Scientist: The target is a PTS EIIB type-2 domain-containing protein from Gammaproteobacteria: MMKGLIVCRTGMGSSLMLKIKAQKIIDKHGWDIELEHDVLSGLATWQGIDFVLTMRDLTDEIEAAGFKAIGITDLMNSEEMETALISVIQGN

The starting nanobody, numbered sequentially along its chain, is: QVQLQESGGGLVQAGGSLRLSCVASGRIDDEWDDVWFRQAPGKERKFVAAIIDGRTFYAESVKGRFTISRDNAKNTVHLQMNSLKPEDTAVYYCHSDRDDTYDSYWGKGTQVTVSS

A model of the two together, with the target as the first chain:
């Protein structure tokens, strides 16, 4: 079981929407990934997170906070998101 | 090939209402996720509202004021915008996708301008 956190800079609605789209991909593949979502300001409260899925412009800030960041450029690109999740599953 | 066309934008006074429509041509079923985004001058494109697997989601800045809906018979997605504020001024874009085929389409946008 891997634990992922979805983070956007603002707006819990944006993080939730992205989590829902990522969850659809996870379910399609049957991967053993548990997802949560939060805003960037909540990041420091999380423990036991294996990766953070986020927009690419946030990856440096999230890595500086001590988390593994996977950045995407277009939150509506399902192929990009699927590729990012495959990378997580394969340990990259 | 799916094409999306937004309409219903315009100039409106603060406190007013507008109803945006996004007509999708070439769509043959209702297995699509639909999202509205907006982009103010010099800013990044931002999420506004979505219908994903029949559930609706809203950015916090628009909750209680905006309503997304879909009319499958007309292949049209609507954004009802009430209690408009100058901060809502932007080009509004609709987007449709489906994960099983990686199909993804953007509309060309419609301008909404809210004057004080």
């Amino acid at each position: 079981m891997m634990k992922g956190l979805i983070v956007c800079r603002t707006g819990m609605g944006s993080s939730l929407m992205l989590k829902i789209k990522a969850q659809k991909i996870i379910d399609k593949h049957g991967w053993d990934i548990e997802l949560e979502h939060d805003v960037l300001s909540g990041l420091a409260t999380w423990q036991g997170i294996d990766f953070v899925l986020t927009m690419r412009d946030l990856t440096d800030e999230i890595e500086a906070a001590g988390f593994k960041a996977i950045g995407i450029t277009d939150l509506m690109n399902s192929e990009e998101m699927e590729t990012a999740l495959i990378s997580v599953i394969q340990g990259n | 090939q799916v094409q999306l066309q937004e309409s219903g934008g315009g100039l409106v006074q603060a406190g007013g209402s507008l109803r945006l429509s996004c007509v999708a041509s070439g769509r043959i079923d209702d297995e699509w996720d639909d999202v509205w985004f907006r982009q103010a001058p010099g800013k990044e494109r931002k999420f506004v509202a979505a219908i994903i697997d029949g559930r609706t989601f809203y950015a916090e800045s628009v909750k209680g004021r905006f309503t997304i809906s879909r009319d499958n018979a007309k292949n049209t997605v609507h954004l009802q915008m009430n209690s408009l504020k100058p901060e809502d001024t932007a080009v509004y874009y609709c987007h449709s996708d489906r994960d099983d085929t990686y199909d993804s389409y953007w509309g060309k946008g419609t301008q909404v301008t809210v004057s004080s």

Colleague: All structures and binding changes here come from computational prediction, not measurement.

Scientist: Is p.His95Ile, in the binder's CDR3 loop, likely to strengthen binding?

Colleague: No, it is predicted to weaken it. His95 rests against the target's Met76, and with isoleucine there the binder cannot be placed reliably. The flat ring may fit that spot better than a branched chain, but there are no new contacts to check that against. The starting design remains the current lead.

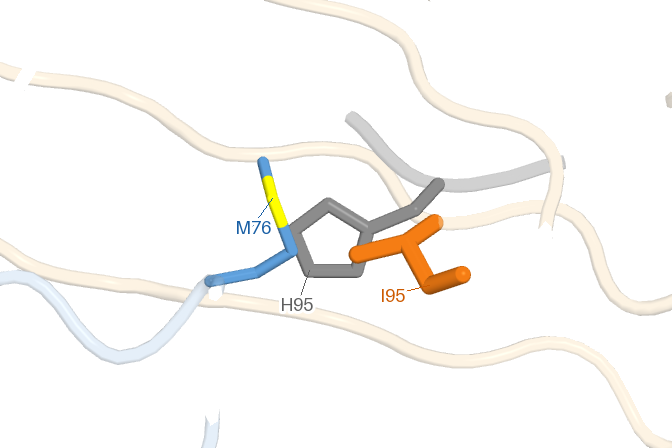
The swap p.His95Ile beside target Met76, with the old side chain gray, the new one orange and target residues blue. Only one of the repeated predictions is pictured each time, with dashes for its possible hydrogen bonds; the description keeps to bonds found in a majority of the models.

Scientist: Does p.Asp99Trp, also in CDR3, raise, lower or preserve binding?

Colleague: It is predicted to preserve it. Aspartate forms salt bridges with the target's Lys21 and Lys24 and a hydrogen bond to Ser78. Tryptophan instead lies against Lys24 and Lys28. Lysine has a long hydrocarbon stem that can support a ring, so the new packing may offset the lost polar bonds. The swap is not kept.

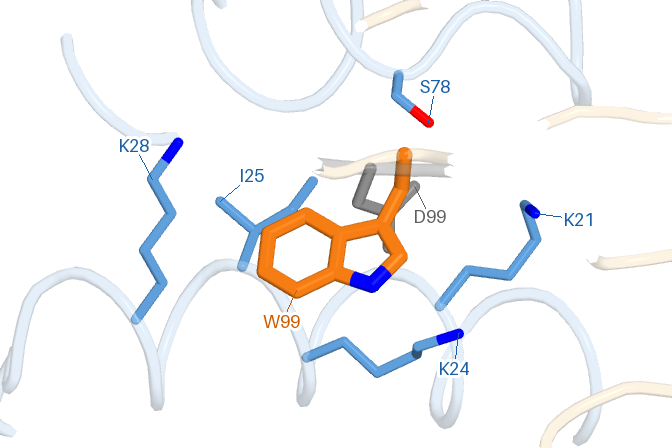
The swap p.Asp99Trp among target Lys21, Lys24, Ile25, Lys28 and Ser78.

Scientist: Does p.Asp53Tyr, in CDR2, weaken or strengthen the binder's grip?

Colleague: Neither, the modelled grip is essentially unchanged. Asp53 touches the target's Lys24 and pairs with its charge. Tyrosine loses the pairing, keeps the touch and reaches Ile20, while the binder's Asp99 settles against target Ser78. It looks like an even trade, and the current lead stays.

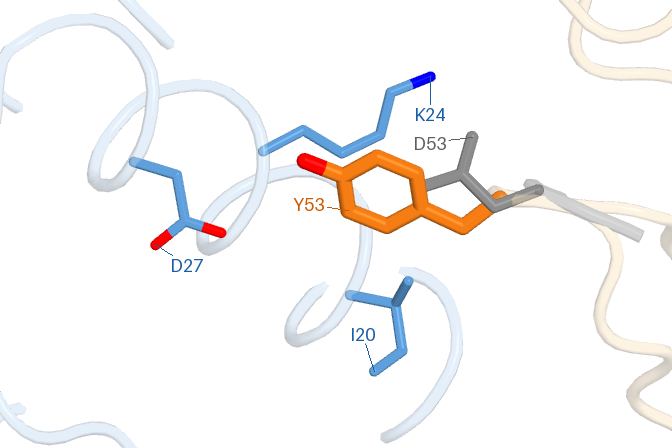
The swap p.Asp53Tyr near target Ile20, Lys24 and Asp27.

Scientist: With p.Tyr102Arg in CDR3, would you call the mutant a stronger or weaker binder?

Colleague: Weaker, by prediction. Tyr102 lies along the target's Ser78, Glu79 and Glu82 and hydrogen-bonds to Glu82. Arginine might seem a natural partner for those acids, yet the mutant has no dependable binding position and is dropped. I infer that opposite charge cannot replace the fit of the ring and its hydroxyl.

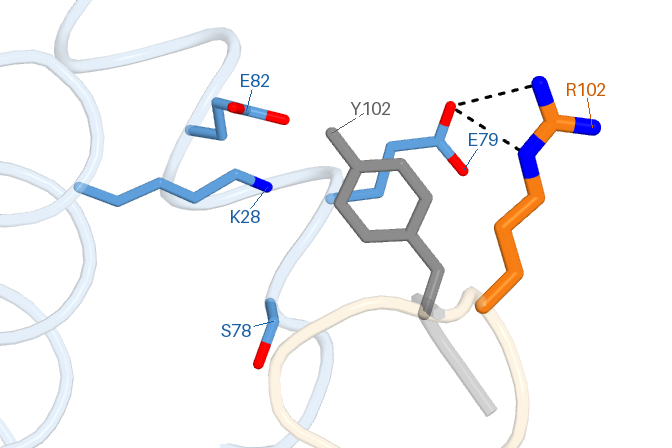
The swap p.Tyr102Arg with target Lys28, Ser78, Glu79 and Glu82.

Scientist: How does p.Asp53Trp with p.Arg55Thr, both in CDR2, compare with the current lead?

Colleague: It probably matches it in predicted binding. Tryptophan stays against target Lys24 without the salt bridge. Arg55 only grazes target Ile20, and threonine makes no lasting contact, so there may be little to lose there. The binder's Asp99 again gains packing against target Ser78. Neither swap is carried forward.

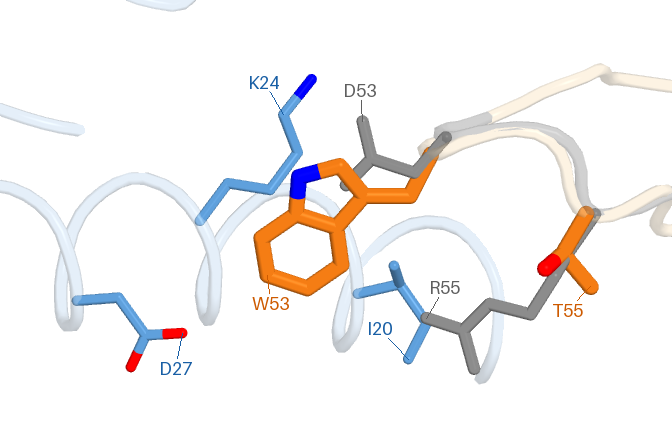
The swaps p.Asp53Trp and p.Arg55Thr near target Ile20, Lys24 and Asp27.

Scientist: Is p.Asp29Asn, in CDR1, likely to strengthen binding?

Colleague: No, the prediction is neutral. Neither side chain holds a consistent contact with the target, which is presumably why removing the charge matters so little. Asp29 stays.

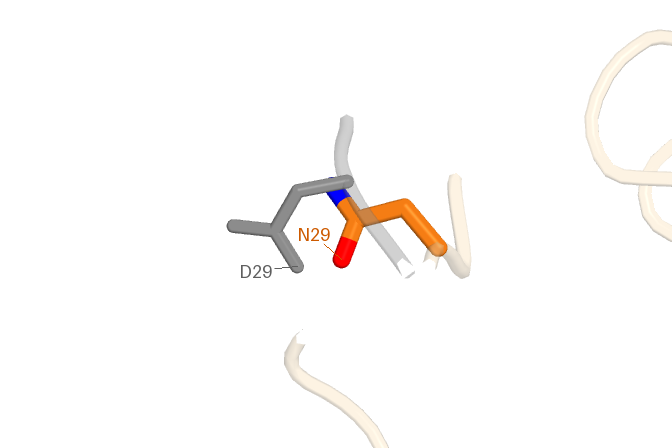
The swap p.Asp29Asn, with no target residue close enough to draw.

Scientist: Tell me whether p.Tyr58Phe, in CDR2, raises, lowers or preserves binding.

Colleague: It preserves computed binding. Tyrosine just brushes the target's Gly13, and phenylalanine skims Leu16. The binder's Phe47 also loses its contact with target Ser14, at no evident cost. The hydroxyl seems dispensable at this fringe position, but the swap is not adopted.

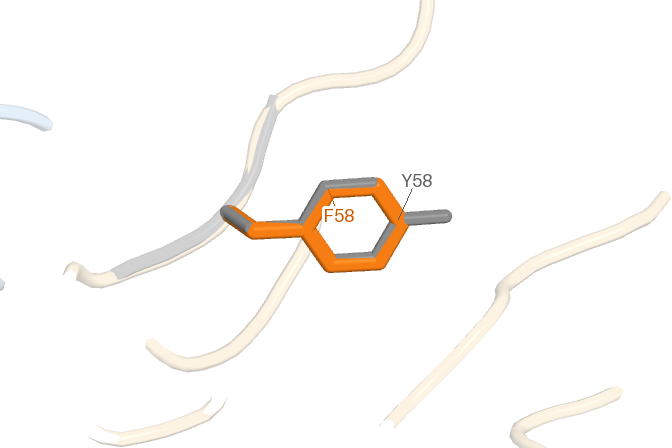
The swap p.Tyr58Phe, with the old binder laid onto the new pose and no target residue near enough to draw.

Scientist: Do p.Asp53His in CDR2 and p.Asp97Asn in CDR3 together loosen or tighten the grip?

Colleague: They are expected to loosen it. The swaps remove the acids that pair with the target's Lys24 and Lys21, respectively, and no trustworthy arrangement of the complex emerges. Since position 53 tolerates other replacements, I suspect the lost charge at 97, but this mutant cannot separate the two. Both are discarded.

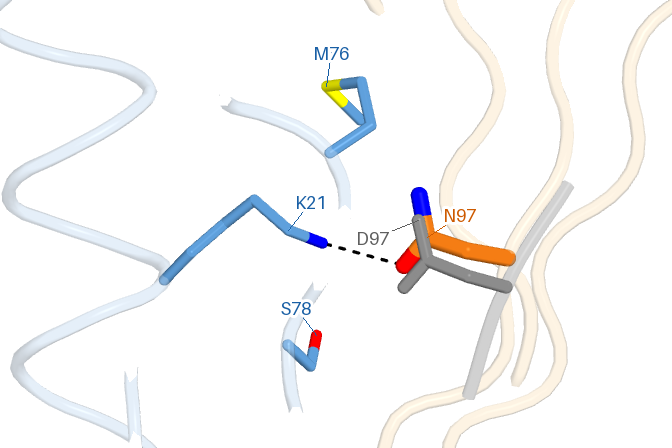
The swap p.Asp97Asn with target Lys21, Met76 and Ser78.

Scientist: Would p.Asp53Trp alone make a stronger or weaker binder?

Colleague: Neither; predicted binding is comparable to before. The salt bridge to target Lys24 gives way to a ring spread over Gln23, Lys24 and Asp27, and the binder's Asp99 nestles against target Ser78. Touching more of the target brings no clear benefit here, so the current lead stands.

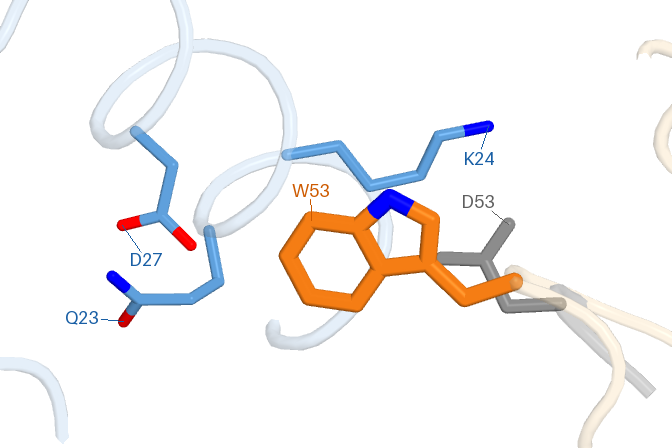
The swap p.Asp53Trp beside target Gln23, Lys24 and Asp27.

Scientist: Evaluate p.Phe57Val, in CDR2, against the current lead.

Colleague: It is predicted to outperform it. Phenylalanine sits on the target's Leu16 and Ile20, whereas valine meets Leu16 and Met17, and the binder's Arg55 now leans on Ile20. A smaller hydrophobic side chain may let the loop seat better on this greasy stretch of helix. This mutant becomes the current lead.

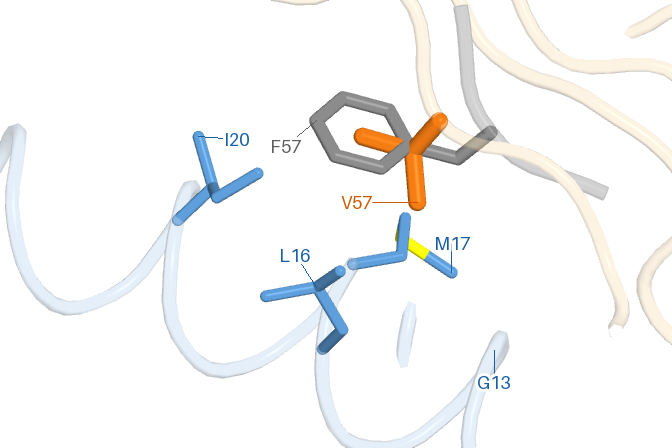
The swap p.Phe57Val with target Gly13, Leu16, Met17 and Ile20.

Scientist: On that background, is p.Asp53Leu likely to strengthen binding?

Colleague: No, it is computed to be about neutral. In this lead Asp53 touches target Lys24 without a salt bridge, and leucine does the same. That contact apparently needs no particular chemistry, and aspartate is retained.

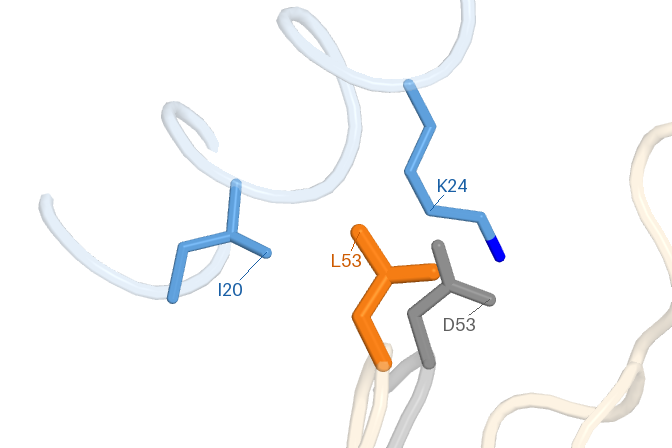
The swap p.Asp53Leu near target Ile20 and Lys24.

Scientist: With Val57 in the binder, does p.Asp99Trp raise, lower or preserve binding?

Colleague: It raises predicted binding, and the mutant becomes the current lead. Aspartate's bonds to the target's Lys21, Lys24 and Ser78 go, and the binder's Tyr102 comes away from Ser78, but tryptophan now lies on target Ile25 and Lys28. Earlier, when this swap is neutral, it meets Lys24 and Lys28. Reaching the hydrophobic Ile25 may make the difference, so a swap's value can depend on the rest of the binder.

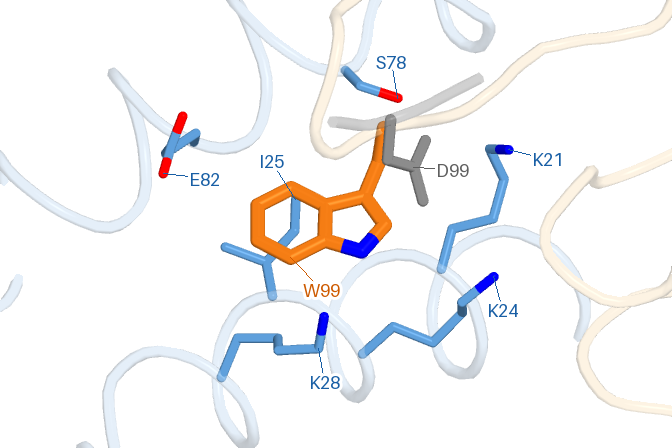
The swap p.Asp99Trp among target Lys21, Lys24, Ile25, Lys28, Ser78 and Glu82.

Scientist: Does p.Ile52Tyr in CDR2, combined with p.Trp99Glu, weaken or strengthen the grip?

Colleague: It greatly weakens the modelled grip. Ile52 tucks among the target's Met17, Ile20, Lys21 and Lys24, while Trp99 covers Ile25 and Lys28. The mutant cannot be positioned with any certainty. Tyrosine may be too bulky, and glutamate lacks the broad nonpolar face of tryptophan, but I cannot divide the blame. Neither is kept.

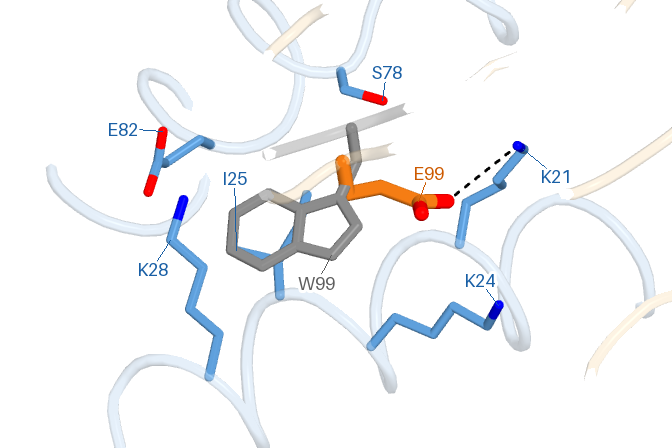
The swap p.Trp99Glu with target Lys21, Lys24, Ile25, Lys28, Ser78 and Glu82.

Scientist: If p.Ile52Leu and p.Tyr102Glu are made together, is the binder stronger or weaker?

Colleague: Much weaker, as predicted, with no reliable placement on the target. Leucine changes the shape that meets target Met17, Ile20, Lys21 and Lys24. Glutamate replaces a ring that touches target Glu79 and bonds to Glu82, putting an acid beside acids. Repulsion is plausible, though neither swap is isolated. The current lead is unchanged.

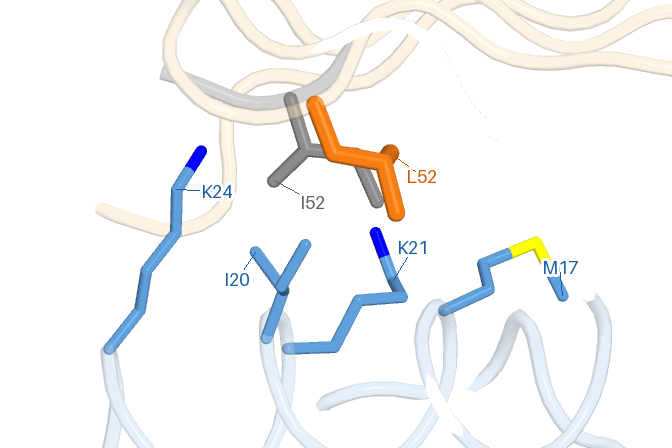
The swap p.Ile52Leu among target Met17, Ile20, Lys21 and Lys24.

Scientist: How does p.Tyr102Val alone compare with the current lead?

Colleague: It is expected to underperform it by a wide margin. Valine still touches target Glu79 but cannot hydrogen-bond to Glu82. Elsewhere, the binder's Trp99 shifts from target Ile25 to Lys24, and its Asp53 loses a salt bridge to Lys24 that this lead has. Taken with the arginine mutant, this suggests that tyrosine's ring and hydroxyl help hold CDR3 in position. Tyr102 stays.

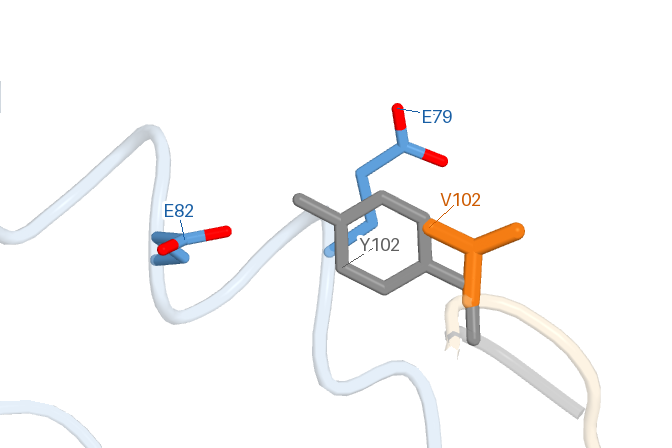
The swap p.Tyr102Val beside target Glu79 and Glu82.

Scientist: Are p.Asp34Asn in CDR1 and p.Ile52Val in CDR2 together likely to strengthen binding?

Colleague: Yes, that is the prediction, and both enter the current lead. Position 34 has no persistent target contact before or after. Valine keeps isoleucine's contacts with target Met17, Ile20 and Lys21 but lets go of Lys24. That lysine gains contact with the binder's Trp99 and loses its salt bridge to Asp53. These shifts do not clearly explain the gain, and neither swap can take the credit alone.

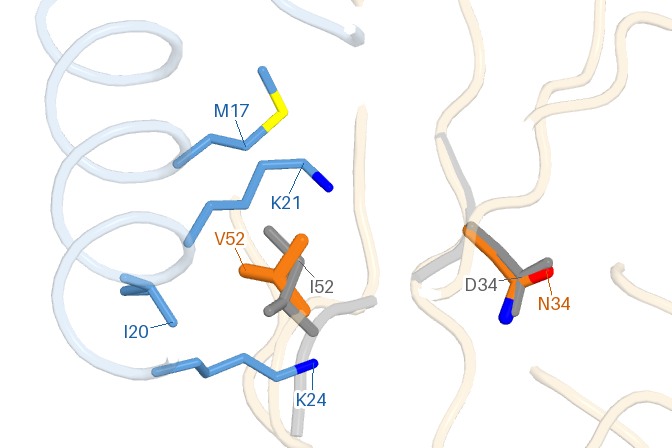
The swaps p.Ile52Val and p.Asp34Asn with target Met17, Ile20, Lys21 and Lys24.

Scientist: Does p.Trp99Asp, restoring the starting residue, raise, lower or preserve binding?

Colleague: It sharply lowers predicted binding. Aspartate recovers the salt bridges to target Lys21 and Lys24, and it touches and hydrogen-bonds to Ser78, but tryptophan's cover over Lys24, Ile25 and Lys28 is gone. Exposed salt bridges compete with water, so on this background they may be worth less than buried nonpolar surface. Trp99 is retained.

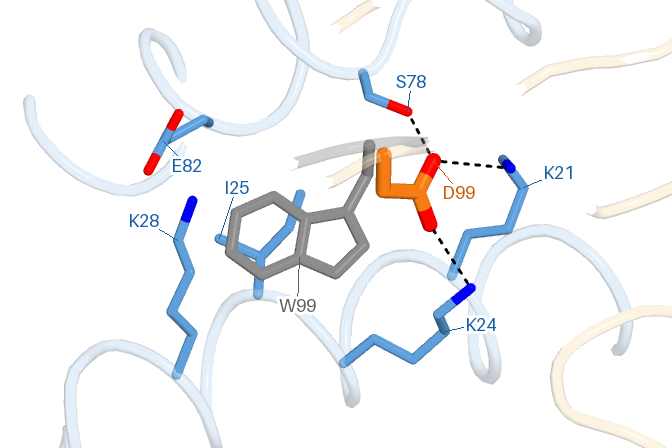
The swap p.Trp99Asp among target Lys21, Lys24, Ile25, Lys28, Ser78 and Glu82.

Scientist: Which design comes out best overall?

Colleague: The one carrying p.Asp34Asn, p.Ile52Val, p.Phe57Val and p.Asp99Trp. Its predicted binding is far better than the starting design's, with moderate confidence in the modelled interface. Its sequence is: QVQLQESGGGLVQAGGSLRLSCVASGRIDDEWDNVWFRQAPGKERKFVAAIVDGRTVYAESVKGRFTISRDNAKNTVHLQMNSLKPEDTAVYYCHSDRWDTYDSYWGKGTQVTVSS

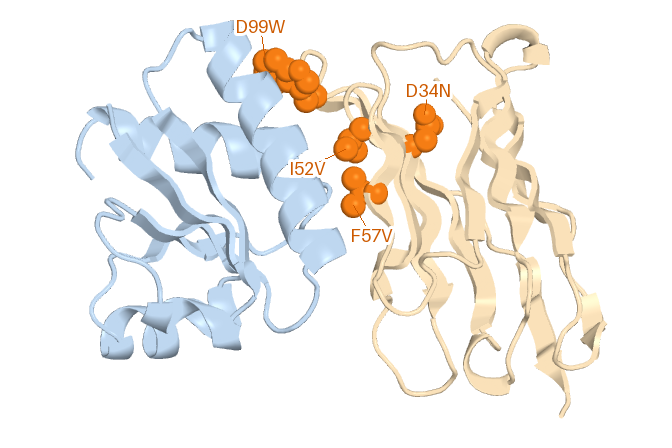
The whole final complex, with the target pale blue, the binder pale orange and side chains that differ from the start as orange spheres.

Scientist: What does this target want from a binder?

Colleague: The predictions favor compact hydrophobic side chains against the target helix bearing Leu16, Met17 and Ile20. That means valine at binder position 57, and valine at 52 as tested together with Asn34, alongside contacts from Val35, Phe47, Ala50 and Arg55. Once Val57 is present, they favor tryptophan at 99, across the target's Lys24, Ile25 and Lys28. They also favor tyrosine at 102, against target Glu79 and Glu82, and histidine at 95, which joins the binder's Phe37 and Trp106 around target Met76.

The binder's Asp33 pairs with target Lys21 and Lys24, and its Asp97 with Lys21, so both acids seem worth keeping, though neither is tested alone. Single swaps at binder positions 29, 53 and 58 change little. The predictions argue against isoleucine at 95, arginine or valine at 102, and a return to aspartate at 99. On the less direct evidence of paired swaps, they also discourage a bulky ring at 52, glutamate at 99 or 102, and removing the charge at 97.